Substitutions in a helical minibinder against a Paracoccaceae gene transfer agent family protein

The starting design was a 64-residue minibinder modelled with two helices against its target, a gene transfer agent family protein from Paracoccaceae. All structures and binding outcomes here were computed, not measured.

Target sequence: MVNAYRGEVAIDVNGETQVMRLTLGALASLEARLESGSLVALVSRFEEGSFRAADLAVLISAGLGMEEDEVLRAEFGGGPMAAARAAAQLLKVTFALPEAEESQ

Starting design: PSEEEVIRVAEFLKRLMEDERELRRELEENAGDSRERRKIRRQLRLVAILKAASINYIRDYENQ

On binder helix 1, F12 lay against target L24, A28, E31 and L39, while E5 met target G25 and V9 met target L24. Binder R8 hydrogen-bonded to target S29, and binder R15 formed a salt bridge with target E31, which also lay near binder D19.

On helix 2, binder K39 and R42 paired with target E48 and E47, respectively. Binder Q43, L46 and L50 covered a hydrophobic patch formed by target V40, V43 and F95, and binder A53 and Y57 rested on target L24. Each mutant was compared with the parent sequence, meaning the best design up to that point.

1. With E5D and Y57F, the binder was predicted to bind the target much as before. On helix 1, the shorter D5 no longer reached target G25 consistently, while on helix 2, F57 kept the contact with target L24. Binder R8 gained packing against target A28 and S29. Neither the G25 contact nor the tyrosine hydroxyl appeared essential, and the parent sequence was retained.

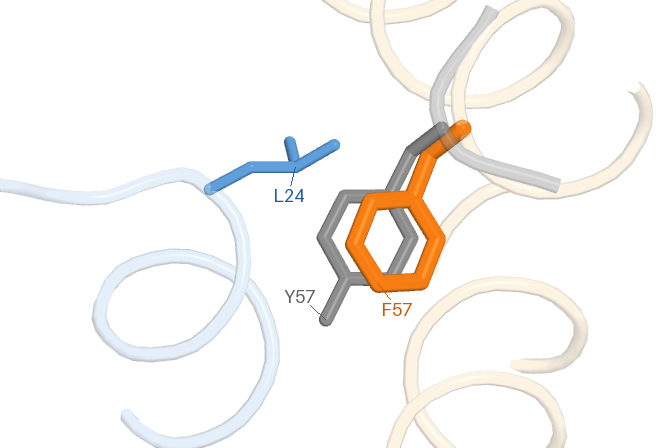
Y57F beside target L24, with the old side chain in gray, the new one in orange and target residues in blue. Here and below, any dashes link polar atoms that lie close in one sampled model; the text counts only contacts that most of the models share.

2. For the R15M mutant, predicted binding deteriorated. Methionine could not reproduce the arginine's salt bridge from helix 1 to target E31, and the mutant had no reliable placement on the target. Losing a positive charge near both target E31 and binder D19 may have been responsible. The substitution was dropped.

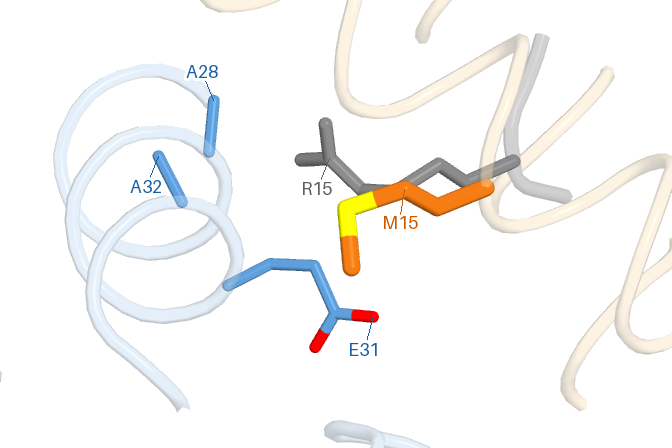
R15M with target A28, E31 and A32.

3. F12Y and S54M together rendered the binder less potent at binding in the prediction, and neither was kept. Binder F12 had sat among four target residues, whereas S54 on helix 2 had only grazed target L24. The new complex could not be modelled with confidence. A hydroxyl in the largely nonpolar F12 site may have been costly, but its effect could not be separated from that of the larger methionine.

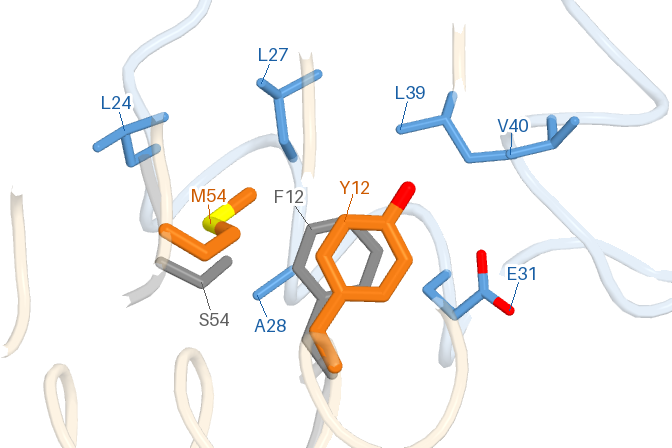
F12Y and S54M with target L24, L27, A28, E31, L39 and V40.

4. The V9I mutant gained predicted affinity and became the parent sequence. Position 9 on helix 1 lay against target L24 both before and after. Isoleucine has one more carbon than valine, which plausibly filled the existing hydrophobic contact more completely.

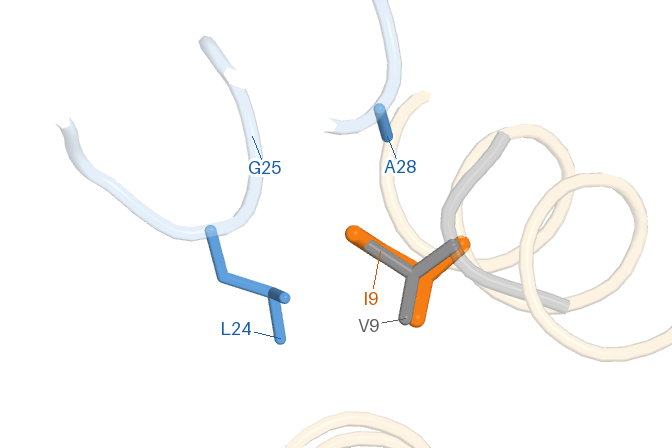
V9I with target L24, G25 and A28.

5. R45P and L50E yielded a far looser binder in the calculation and were discarded. On helix 2, R45 had made no lasting target contact, while L50 had leaned on target F95. No dependable bound arrangement emerged. Proline tends to disrupt a helix, and glutamate is a poor partner for the face of an aromatic ring, so either could have caused the loss.

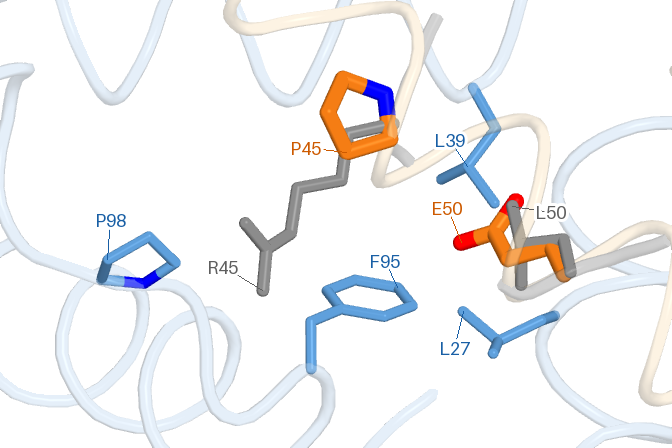
L50E and R45P laid onto the earlier design's pose, with target L27, L39, F95 and P98.

6. With F12W, the binder was expected to bind less avidly, so phenylalanine stayed. The binding mode became uncertain once the larger ring replaced the one nestled among target L24, A28, E31 and L39. This single substitution suggested that the site required a particular shape, and that aromatic character alone was insufficient.

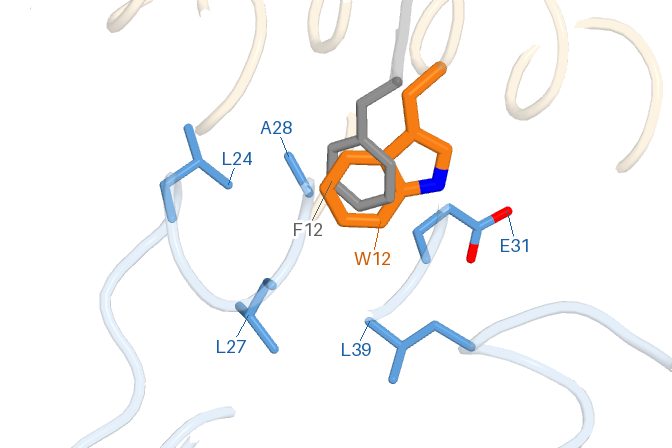
F12W with target L24, L27, A28, E31 and L39.

7. For the L46K mutant, computed binding improved, and the substitution was carried forward. On helix 2, the leucine had contacted target V40, V43 and F95. Lysine gave up V40, kept the other two and added a salt bridge to target E47. Its hydrocarbon stem and charged tip seemed suited to this border between hydrophobic and acidic surface. Elsewhere, binder F12 reached target L27, binder D19 met target V40, and binder Q43 hydrogen-bonded to target E47.

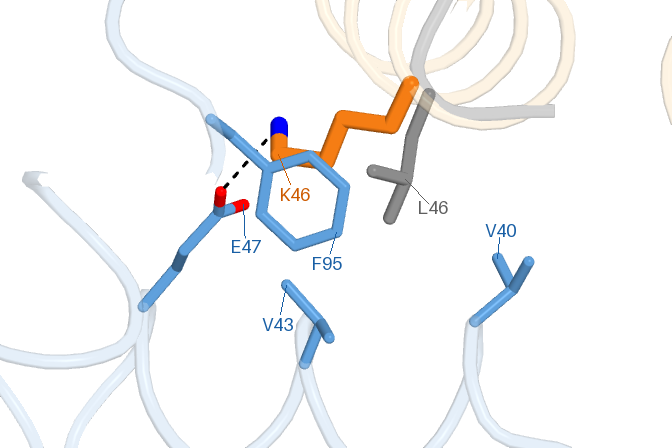
L46K with target V40, V43, E47 and F95.

8. V47A and I49W, both on helix 2, made the binder more potent in the model and entered the parent sequence. Position 47 only brushed target V40 with either side chain. At position 49, isoleucine had touched target L97, whereas tryptophan spread over target F95 and P98. The broad ring was the likelier source of the gain, although it was not tested alone. Binder K39 and Q43 gained packing on target E48 and S44, respectively, while the new D19 and Q43 contacts of mutant 7 disappeared.

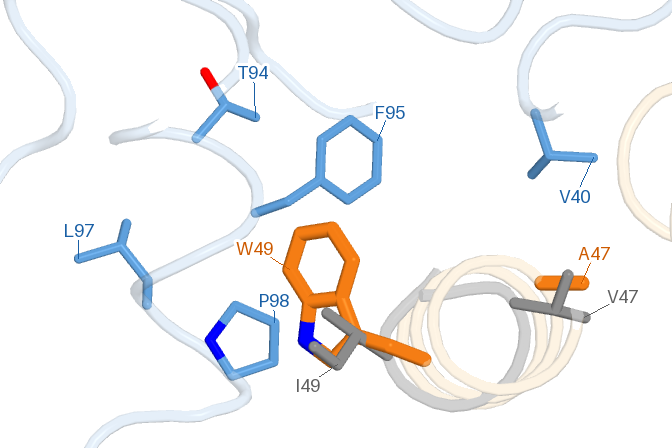
I49W and V47A with target V40, T94, F95, L97 and P98.

9. The E62L mutant lost predicted affinity and was set aside. Neither side chain at this position, near the end of helix 2, engaged the target consistently. Binder R8 lost its packing against target A28 and S29, and binder R15 gained contact with target A32. These distant shifts did not clearly explain the result.

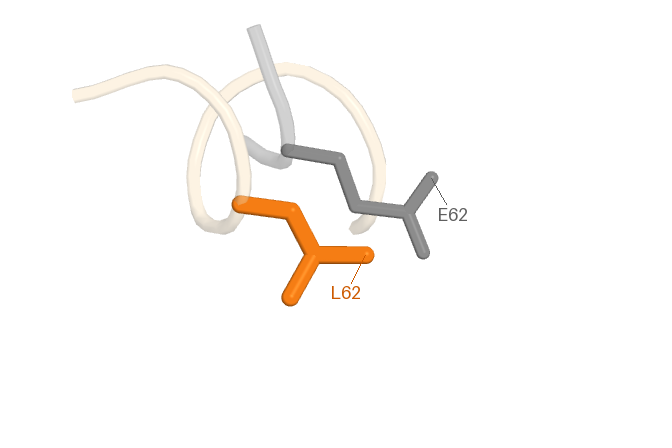
E62L, with no target residue close enough to be drawn.

10. F12L and K46I yielded a much looser binder by prediction, and neither was adopted. The pair removed both the ring that contacted five target residues and the lysine that spanned target V43, F95 and E47. The mutant could not be positioned with any certainty. Leucine may have underfilled the F12 site, and isoleucine could not form the salt bridge, but their shares of the loss were unresolved.

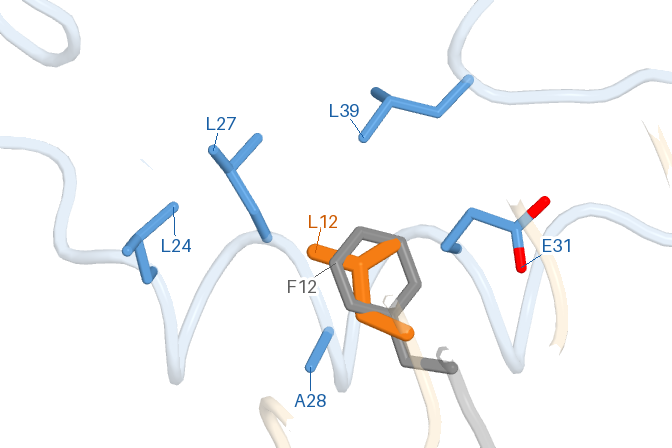
F12L with target L24, L27, A28, E31 and L39.

11. With R15L, the binder was predicted to bind far less avidly, and arginine was retained. Like methionine earlier, leucine offered no charge to pair with target E31 and left the pose in doubt. Both results suggested that a nonpolar side chain was ill suited to this acidic neighbourhood.

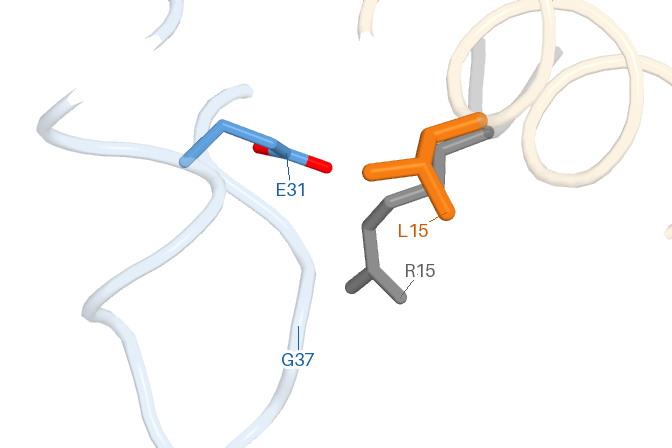
R15L with target E31 and G37.

12. For the mutant carrying Q43M and A53R, modelled binding improved, and both helix 2 substitutions were kept. M43 contacted target V40 and S44 as glutamine had, perhaps matching the valine better, and R53 remained against target L24. Binder W49 traded target P98 for target L97, including a hydrogen bond to its backbone. Neither substitution could be credited alone. Binder R15 lost its salt bridge to target E31, so that pairing was apparently not indispensable in this background.

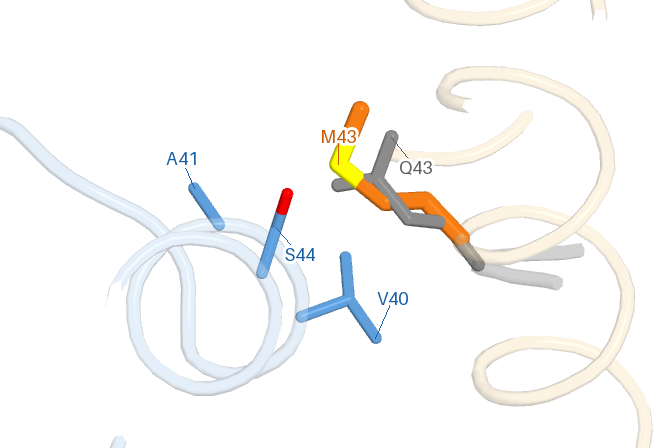
Q43M with target V40, A41 and S44.

13. D19T rendered the binder more potent in the prediction and was carried forward. The aspartate on helix 1 had placed a negative charge near target E31, whereas the neutral threonine made only light contact with target S38 and V40. Binder R8 lost a contact with target A28. With so little new packing, relief of charge repulsion was the most plausible explanation.

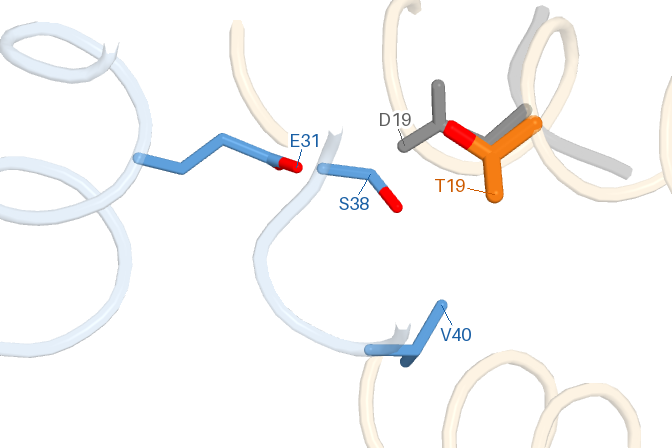
D19T with target E31, S38 and V40.

14. The A52R mutant roughly kept its predicted affinity, leaving the parent sequence unchanged. On helix 2, arginine preserved the alanine's contact with target E99 and added a salt bridge to it. That glutamate lay in a loop near the target's C-terminus, where mobility and exposure to water may have limited the value of an ion pair.

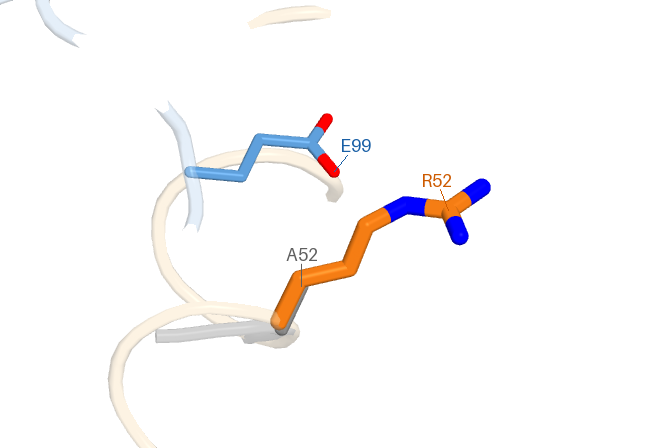
A52R with target E99.

15. E5L and W49F yielded a binder computed to be about equivalent to the parent sequence, and they were not adopted. Position 5 scarcely reached target G25 with either side chain. F49 kept the contacts with target F95, L97 and E99 and added T94, but lost the hydrogen bond to the L97 backbone. Binder K39 formed a salt bridge with target E48, and binder K46 reached target V40. The smaller ring seemed adequate, although these gains may have masked a loss.

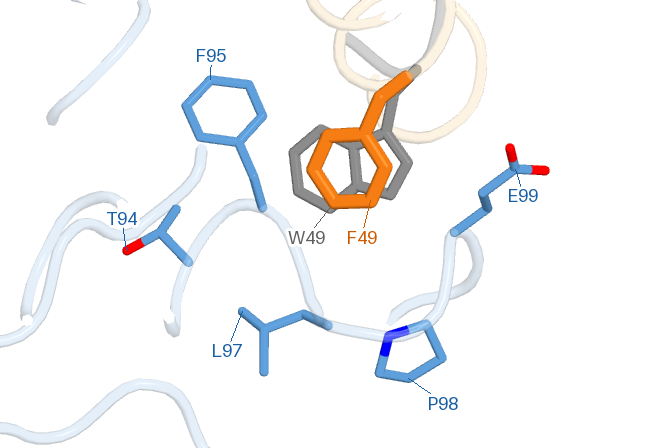
W49F with target T94, F95, L97, P98 and E99.

16. With F12I, the binder was expected to bind far less avidly, and the substitution was rejected. No trustworthy complex was obtained without the ring that had lain among target L24, L27, A28, E31 and L39. The shorter, branched isoleucine probably could not cover the same surface. Together with F12W, this pointed to a close shape preference for phenylalanine.

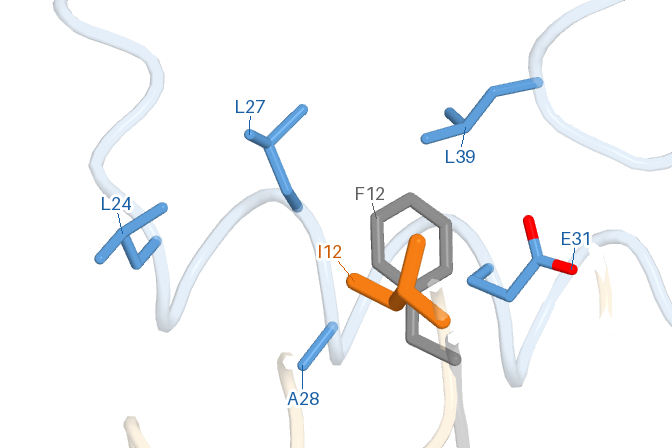
F12I with target L24, L27, A28, E31 and L39.

The best design overall was mutant 13, which carried V9I, D19T, Q43M, L46K, V47A, I49W and A53R. It was predicted to bind far better than the starting design, and its interface was modelled with confidence.

Final design: PSEEEVIRIAEFLKRLMETERELRRELEENAGDSRERRKIRRMLRKAAWLKARSINYIRDYENQ

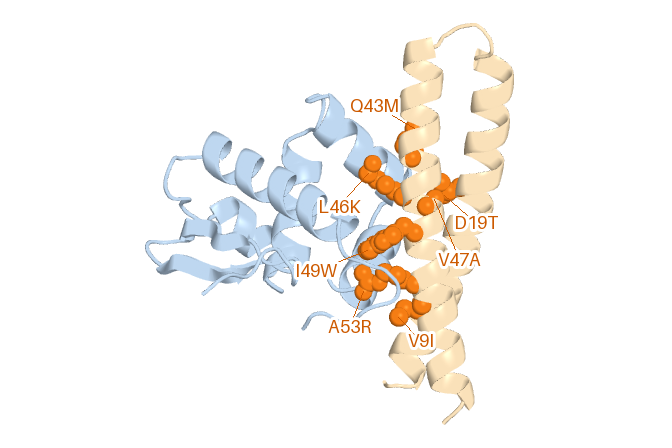
The final complex, with the target in pale blue, the binder in pale orange and side chains that differ from the start as orange spheres.

On binder helix 1, the predictions favored phenylalanine at position 12, set among target L24, L27, A28, E31 and L39. They also favored isoleucine at 9 against target L24, which binder R53 and Y57 contacted from helix 2. Near target E31, they preferred arginine to a nonpolar residue at binder position 15, and neutral threonine to aspartate at 19.

On helix 2, the favored design placed M43 on target V40, A41 and S44, L50 on target F95, and an aromatic ring at 49 across target F95 and L97. Lysine at 46 both covered target V43 and F95 and paired with target E47, while binder R35, K39 and R42 lined the acidic patch at target E47 and E48.

The predictions argued against replacing binder F12, putting nonpolar residues at 15 or 62, and combining a proline at 45 with an acid at 50. An added salt bridge to target E99 brought no clear predicted benefit.